Engineer: The target is a putative bacterial colanic acid biosynthesis acetyltransferase: MEFKTPYSKRNKFRRLVWSMVWTCLARPFPRSMAMGWKRMLLRAFGAKIASTAMVYATAHVFQPWLLIMDDYACLAEGVDCYNTVLVRIGRNATVSQRAFLCTAGHDITDPHHHQTDAPIVIGDRAWVCAEVFVGQGATVGEGAVCAARAVVIKDVEPWTMVGGNPAKFIKKRKIK

The starting nanobody, numbered sequentially along its chain, is: EVQLVESGGGLVQAGGSLRLSCVASGIDISNNQMAWYRQPPGNERDWVATIHKTKAVYADSVKGRFTVSRDNAKNTLYLQMNSLEPEDTATYYCWDNDDDIWGQGTLVTVSS

Here is the predicted structure of the unmutated complex.
């Protein structure tokens, strides 16, 4: 039987190193200070980060090699980007304070409770307000708004506002 | 030997179609998060599409034109590219995120 290095061992080490790098080298620069340096650290660990994107000091990125952030995308203070698989944050999209992007979950029909994973996409110009939870596999459409503390477990249609737990349609979003 | 091998690239006229294949050997990619990236001449490698289980997500520039799929029986990832544009000219790479393995790439040239 041929031994294969489990991805979890290598992945755990890579995550540990990343956690130490961010804690020691990025967090000492509060809020958005030294953003160029913070972007460089994320890129060194495989993130695709546009030069205008913002990742605030207390934001947590679980696996930077699974993060794509386009121009003017923002992960604000306290955001937990828990990306066990891909997370994309679109152009001009904002993920506000303490929001939680969780790509992981469990299949309730599986008697062994195996972890399930599905990518999250935050569309261009979308606004994920403070303390919103976005569950695995959700696409927040272009220009959509998830109201504060919403629990988003399904796709959100472009240019709509949703809220509540579970999040439901509130109204269409109109931009002047 | 563990490897990903892309094929199906070539020269095609604008508006045409190509299907790229990425055949895995030495590993089982059935449940892995797989992705396509591309590197246009003189530019950085760009994300194209990702598939995990049955959920696929696409870069805006290719949405509606490209489709990623896989055939688990053949241990193969596909990228169907329709309505090709000259801007799609690039070397296309297959990536297995779970094993952190890249293919060698296949060149796609779209002529006007």
């Amino acid at each position: 039987m041929e031994f294969k290095t489990p991805y979890s061992k290598r992945n755990k080490f890579r995550r540990l190193v990343w956690s130490m790098v961010w804690t020691c080298l990025a967090r000492p620069f509060p809020r958005s200070m030294a953003m160029g340096w913070k972007r460089m650290l994320l890129r060194a660990f495989g993130a695709k980060i546009a030069s205008t994107a913002m990742v605030y000091a207390t934001a947590h990125v679980f696996q930077p090699w699974l993060l794509i952030m386009d121009d003017y995308a923002c992960l604000a203070e306290g955001v937990d980007c828990y990306n066990t698989v891909l997370v994309r944050i679109g152009r001009n999209a904002t993920v506000s304070q303490r929001a939680f992007l969780c790509t992981a979950g469990h299949d309730i029909t599986d008697p062994h409770h195996h972890q399930t994973d599905a990518p999250i996409v935050i569309g261009d110009r979308a606004w994920v307000c403070a303390e919103v939870f976005v569950g695995q596999g959700a696409t927040v459409g272009e220009g959509a708004v998830c109201a504060a503390r919403a629990v988003v477990i399904k796709d959100v249609e472009p240019w709509t506002m949703v809220g509540g737990n579970p999040a439901k349609f509130i109204k269409k979003r109109k931009i002047k | 030997e563990v490897q990903l091998v892309e094929s199906g690239g070539g020269l095609v006229q604008a508006g045409g179609s190509l299907r790229l294949s990425c055949v895995a050997s030495g590993i089982d990619i059935s449940n892995n998060q797989m992705a396509w990236y591309r590197q246009p001449p003189g530019n950085e490698r760009d994300w194209v599409a990702t598939i995990h289980k049955t959920k696929a997500v696409y870069a805006d520039s290719v949405k509606g034109r490209f489709t990623v799929s896989r055939d688990n029986a053949k241990n193969t990832l596909y990228l169907q590219m329709n309505s090709l544009e000259p801007e799609d000219t690039a070397t296309y790479y297959c990536w297995d995120n779970d094993d952190d393995i890249w293919g060698q790439g296949t060149l796609v040239t779209v002529s006007s």

Analyst: Every structure and every effect on binding here is a computed prediction, not a measurement.

Engineer: What does the first round, Q33D+V57I, do?

Analyst: Predicted binding is reduced. In the starting design, the binder's Gln33 in CDR1 rests against the target's Val85 and hydrogen-bonds to the backbone of Leu86. Val57 in CDR2 sits on the target's Pro119 and Val121. The variant has no reliable pose, and this pair alone cannot show which mutation is responsible.

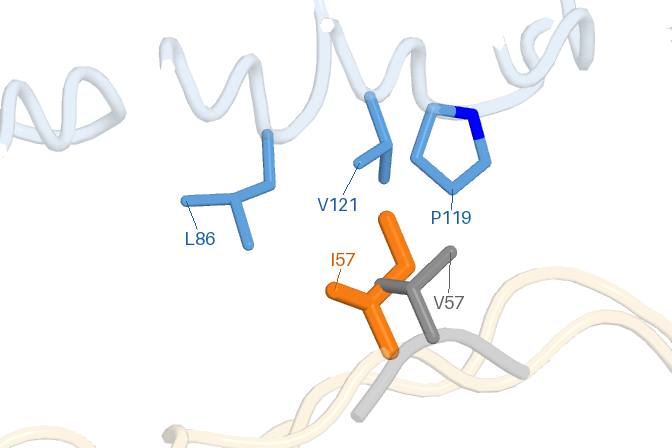
V57I beside the target's Leu86, Pro119 and Val121, with the old side chain gray, the new one orange and target residues blue. The close-ups each come from a single predicted structure, whose polar contacts are dashed; the text follows the consensus of the predictions, so the two can differ.

Engineer: How about K55L+D99E, in CDR2 and CDR3?

Analyst: Computed binding goes down. The binder's Lys55 lies along the target's Pro119 and Gly137 and hydrogen-bonds to the Gly137 backbone, while Asp99 has no stable contact. Leucine's side chain cannot donate that bond, a plausible cost, but the variant's placement is uncertain and D99E may contribute.

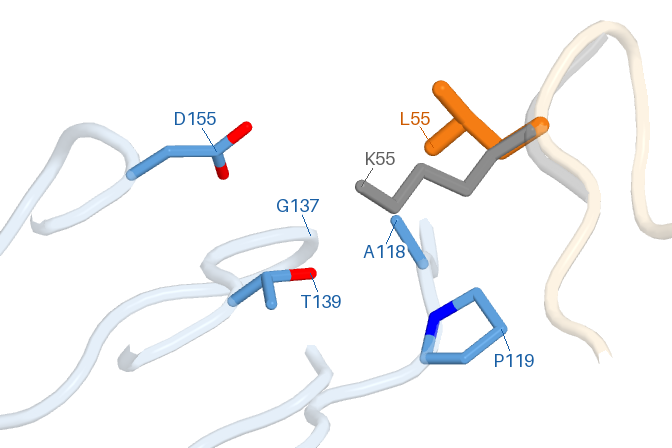
K55L overlaid on the earlier design's pose, near the target's Pro119, Gly137 and Thr139.

Engineer: And Q33D by itself?

Analyst: Predicted affinity decreases. Aspartate is shorter than glutamine, negatively charged, and lacks the amide that can donate a hydrogen bond. It probably suits the nonpolar Val85 and the Leu86 backbone of the target less well, though there is no dependable pose to confirm that.

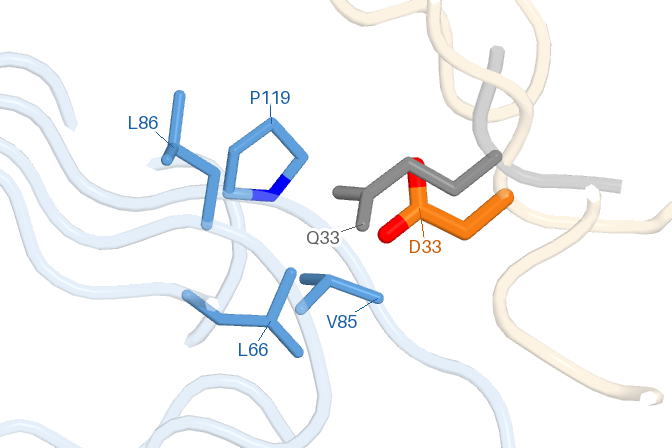
Q33D with the target's Leu66, Val85, Leu86 and Pro119.

Engineer: What about V57I alone?

Analyst: This also reduces predicted binding, so each half of the first pair is unfavorable separately. Isoleucine keeps valine's hydrophobic, branched character and adds just one carbon. The pose is unresolved, but I infer that the fit against the target's Pro119 and Val121 leaves little spare room.

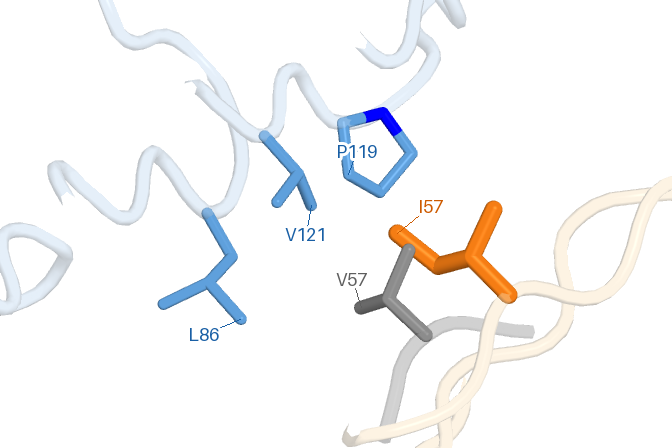
V57I next to the target's Leu86, Pro119 and Val121.

Engineer: What happens with D98I in CDR3?

Analyst: Predicted binding is essentially unchanged, and the starting design remains the running best. The binder's Asp98 has no consistent partner on the target, so removing its charge may cost little. The variant cannot be placed with confidence, leaving no evidence that isoleucine finds a partner either.

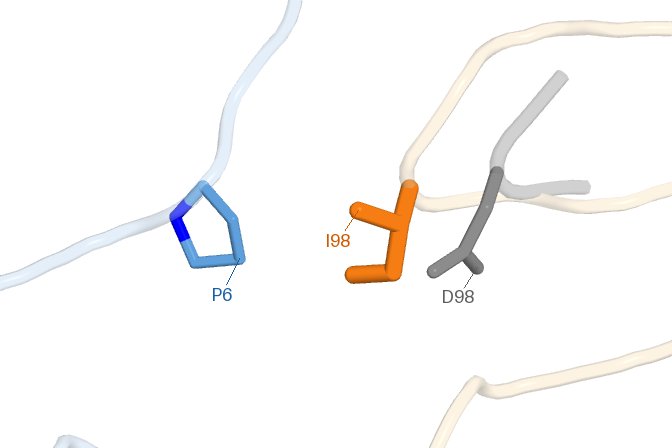
D98I with the target's Pro6.

Engineer: How does K55N fare?

Analyst: Computed binding goes down, this time with position 55 changed alone. Asparagine can donate hydrogen bonds, but it is much shorter than lysine and uncharged. With no trustworthy pose, I can only suggest that it struggles to span the target's Pro119 and reach the Gly137 backbone.

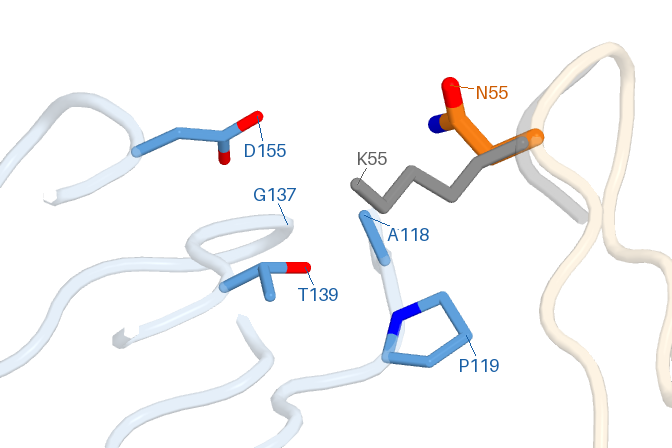
K55N superimposed on the earlier design's pose, with the target's Pro119, Gly137 and Thr139.

Engineer: What comes of T50V+H52N, both in CDR2?

Analyst: Predicted affinity decreases. The binder's Thr50 touches the target's Leu86, and His52 lies against Asp117 and Pro119 while hydrogen-bonding to the Asp117 backbone. Valine keeps threonine's shape without its hydroxyl, and asparagine gives up histidine's ring surface. Either could matter, and the variant's position is too uncertain to tell.

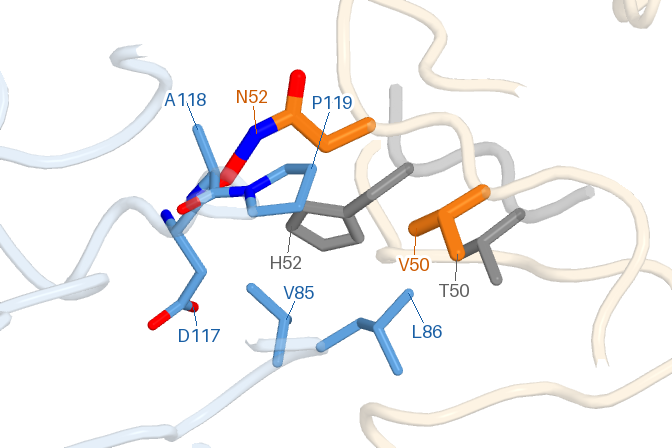
T50V+H52N among the target's Val85, Leu86, Asp117 and Pro119.

Engineer: And I27F+V57K?

Analyst: The pair reduces predicted binding and yields no clear pose. The binder's Ile27 in CDR1 has no regular contact with the target. Lysine at 57 would bring a long, charged chain to the nonpolar Pro119 and Val121, which fits the idea of a snug site, although I27F could also disturb its own loop.

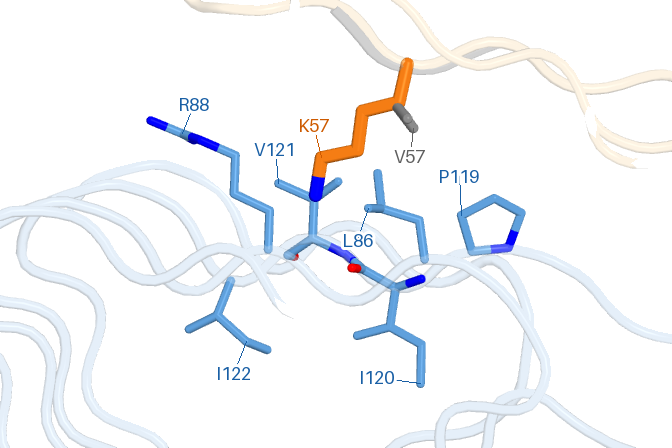
V57K laid onto the earlier design's pose, near the target's Arg88, Pro119 and Val121.

Engineer: What does V57F+N97F give?

Analyst: Computed binding goes down. The binder's Asn97 in CDR3 rests on the target's Leu66, so both new rings replace small residues facing hydrophobic surface. That sounds compatible, yet no convincing pose emerges. Crowding is a possible cause, since all three replacements tried for Val57 are larger, but the two rings' effects cannot be separated.

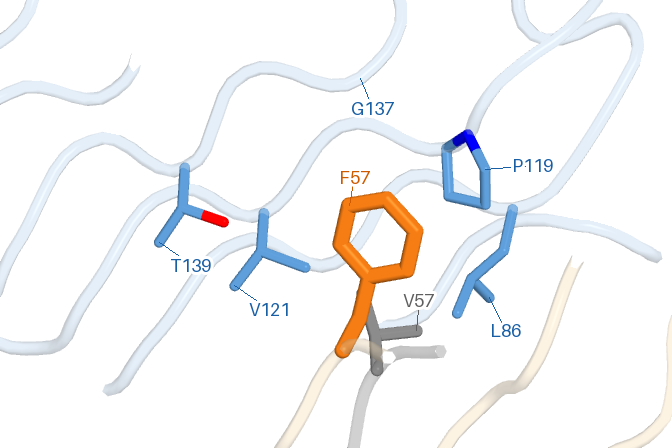
V57F with the target's Leu86, Pro119 and Val121.

Engineer: What about D98L+D100Y in CDR3?

Analyst: Predicted binding is reduced. The binder's Asp100 only grazes the target's Arg14, and Asp98 has no lasting contact. Since isoleucine is tolerated at 98, suspicion leans toward losing the negative charge near that arginine. That is tentative, because D100Y is not isolated and the variant's pose is unreliable.

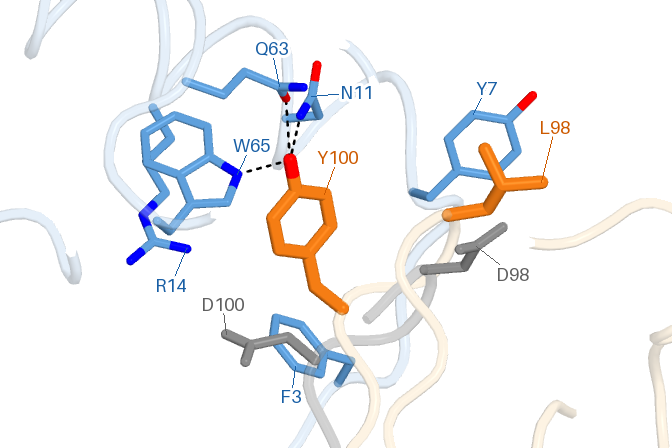
D98L+D100Y near the target's Tyr7, Asn11, Arg14 and Trp65.

Engineer: How does A56L in CDR2 turn out?

Analyst: Predicted affinity increases greatly, and this becomes the running best. Neither alanine nor leucine at 56 makes a sustained contact with the target. Elsewhere, the binder's framework Tyr37 comes to rest against the target's Lys48, while its Trp47 loses touch with Leu86.

Those shifts do not explain so large a gain. Leucine may steady the stretch between Lys55 and Val57, both of which do meet the target, but that is conjecture.

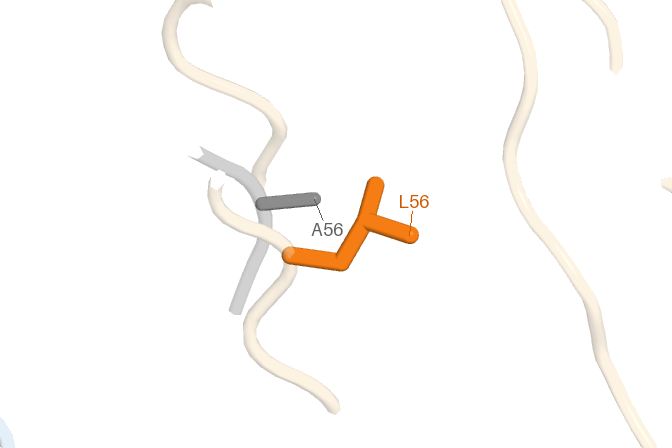
A56L, with no target residue close enough to be drawn.

Engineer: With Leu56 in place, what does Q33D do?

Analyst: Computed binding goes down against the new running best. Asp33 still touches the target's Val85, but the hydrogen bond to the Leu86 backbone is gone.

The interface also rearranges. The binder's Trp47 regains the target's Leu86, His52 meets Ala118, and Asn97 trades its contact with Leu66 for a hydrogen bond to the Thr84 backbone. The binder's Tyr37 and Arg45 both let go of Lys48. Glutamine is preferred in both backgrounds, plausibly because its backbone bond helps hold the binder in register.

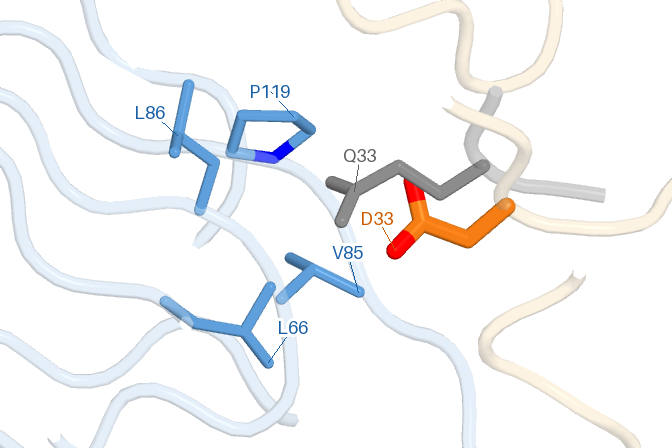
Q33D beside the target's Leu66, Val85, Leu86 and Pro119.

Engineer: And G26E+N97K?

Analyst: Predicted binding is sharply reduced, with no dependable pose. Lysine puts a charge where the binder's Asn97 meets the target's hydrophobic Leu66. Gly26 in CDR1 has no stable contact, but glycine allows backbone shapes that glutamate disfavors. The cost could come from either loop.

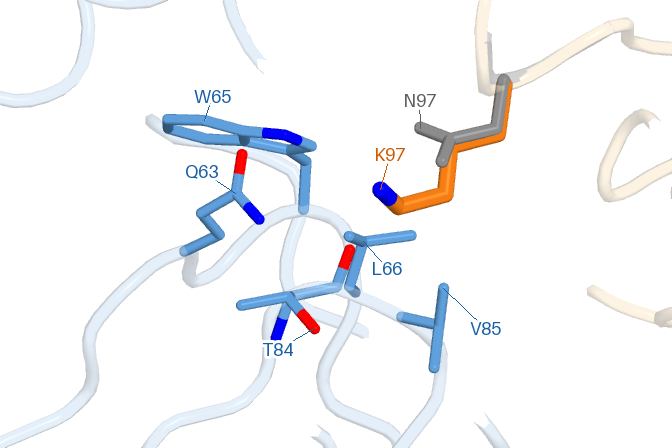
N97K overlaid on the earlier design's pose, near the target's Trp65, Leu66 and Val85.

Engineer: What is the effect of I29F+K55R?

Analyst: Predicted affinity decreases steeply. In the running best, the binder's Lys55 hydrogen-bonds to the target's Thr139 as well as the Gly137 backbone. Arginine keeps the charge, but its broad, flat tip may not fit the same arrangement. Ile29 has no consistent target contact, though a ring there could reshape CDR1. Without a reliable pose, both remain candidates.

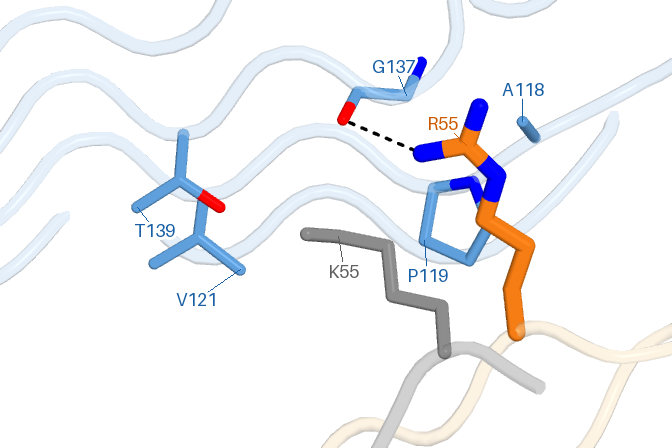
K55R with the target's Pro119, Gly137 and Thr139.

Engineer: How about G26I+N32W, both in CDR1?

Analyst: Computed binding goes down by a large margin. Neither original residue engages the target steadily, nor does Ile26, but Trp32 now lies against the target's Thr5. The binder's Asn31 and Lys53 reach the target's Glu2, and the backbone of its Asp100 hydrogen-bonds to Arg10. Tyr37 loses its contact with Lys48.

The added contacts therefore bring no net benefit. The target's N-terminal end may be a poor anchor, or replacing Gly26 may strain the loop, but the contacts do not settle it.

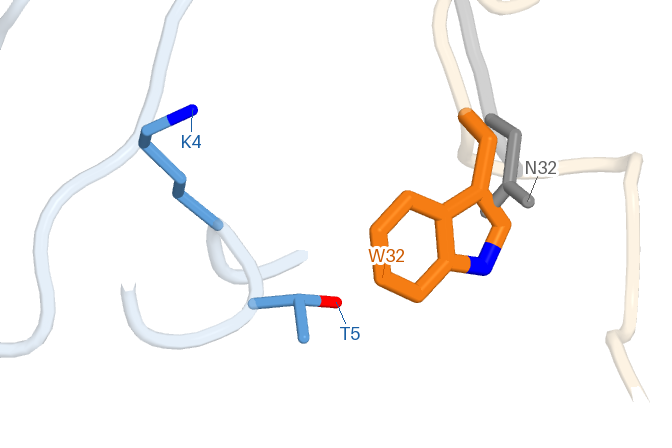
N32W next to the target's Lys4 and Thr5.

Engineer: What happens with Q33Y+N97Y?

Analyst: There is a large decrease in predicted affinity, and the variant cannot be placed reliably. Two bulky rings replace the amides that meet the target's Val85, Leu86 and Leu66. Tyrosine probably cannot reproduce Gln33's backbone hydrogen bond. Every replacement tried for Asn97 is larger and accompanies a loss, but always alongside another mutation.

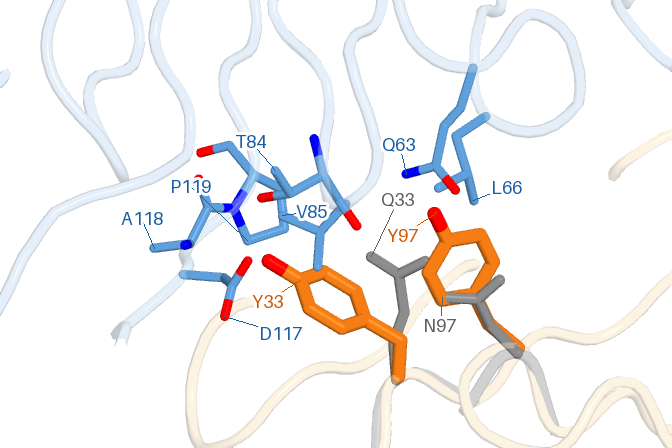
Q33Y+N97Y superimposed on the earlier design's pose, with the target's Leu66, Val85 and Asp117.

Engineer: And T54S+Y58E in CDR2?

Analyst: Predicted binding is improved, and the pair joins Leu56 in the running best. Position 54 has no persistent target contact as threonine or serine. The binder's Tyr58 only brushes the target's Arg88, whereas Glu58 hydrogen-bonds to it through its own backbone. His52 stops packing against the target's Asp117 but still hydrogen-bonds to it.

Glutamate may be electrostatically welcome near arginine, but no salt bridge between them is modelled. A better-seated CDR2 backbone is a reasonable guess, and neither mutation can take the credit alone.

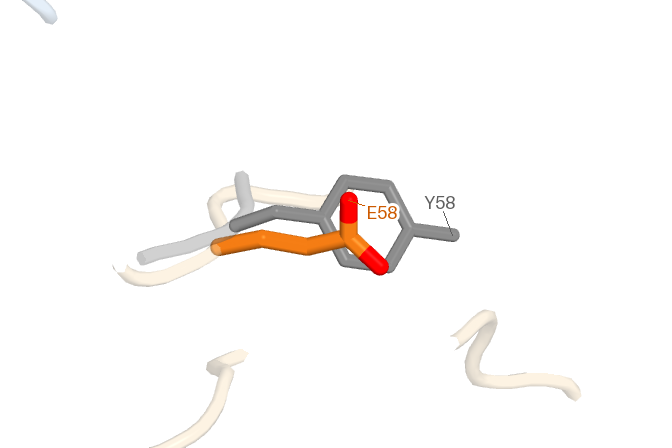
Y58E, with no target residue near enough to be shown.

Engineer: Which design is best overall?

Analyst: The one carrying T54S+A56L+Y58E: EVQLVESGGGLVQAGGSLRLSCVASGIDISNNQMAWYRQPPGNERDWVATIHKSKLVEADSVKGRFTVSRDNAKNTLYLQMNSLEPEDTATYYCWDNDDDIWGQGTLVTVSS

Its predicted binding is greatly improved over the start, although the modelled interface is only moderately confident.

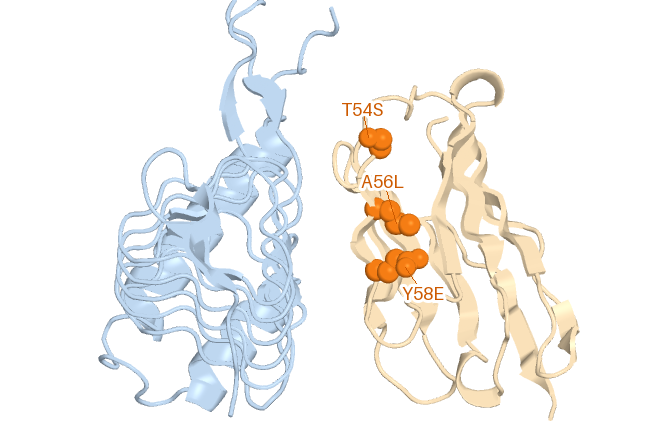
The whole final complex, with the target pale blue, the binder pale orange and the side chains that differ from the start as orange spheres.

Engineer: So what does this target want from a binder?

Analyst: The predictions favor closely fitted side chains on its nonpolar surface, with hydrogen bonds to its backbone. Keep the binder's Gln33 at the target's Val85 and Leu86, and a small hydrophobic Val57 against Leu86, Arg88 and Val121. Lys55 supplies the length to cross Pro119 and bond to Gly137 and Thr139. Single mutations support all three choices.

Less directly tested are the binder's Thr50 on the target's Leu86, His52 at Val85, Asp117 and Pro119, Trp95 on Trp65 and Leu66, and a compact Asn97 on Leu66. The framework also takes part, with Trp47 on the target's Ile68 and Arg88, and Tyr37 and Arg45 at Lys48.

Acidic side chains suit the target's arginines in the model. The binder's Asp100 forms salt bridges with Arg10 and Arg14, and its Asp60 forms one with Arg88, though it also sits near the like-charged Asp70 and Asp124.

The predictions favor Leu56, and Ser54 together with Glu58, apparently for how they support the contacting CDR2 residues. They argue against aspartate at 33, a shorter side chain at 55, extra bulk at 57 and, more tentatively, enlarging 97, replacing Gly26 or removing the charge at 100.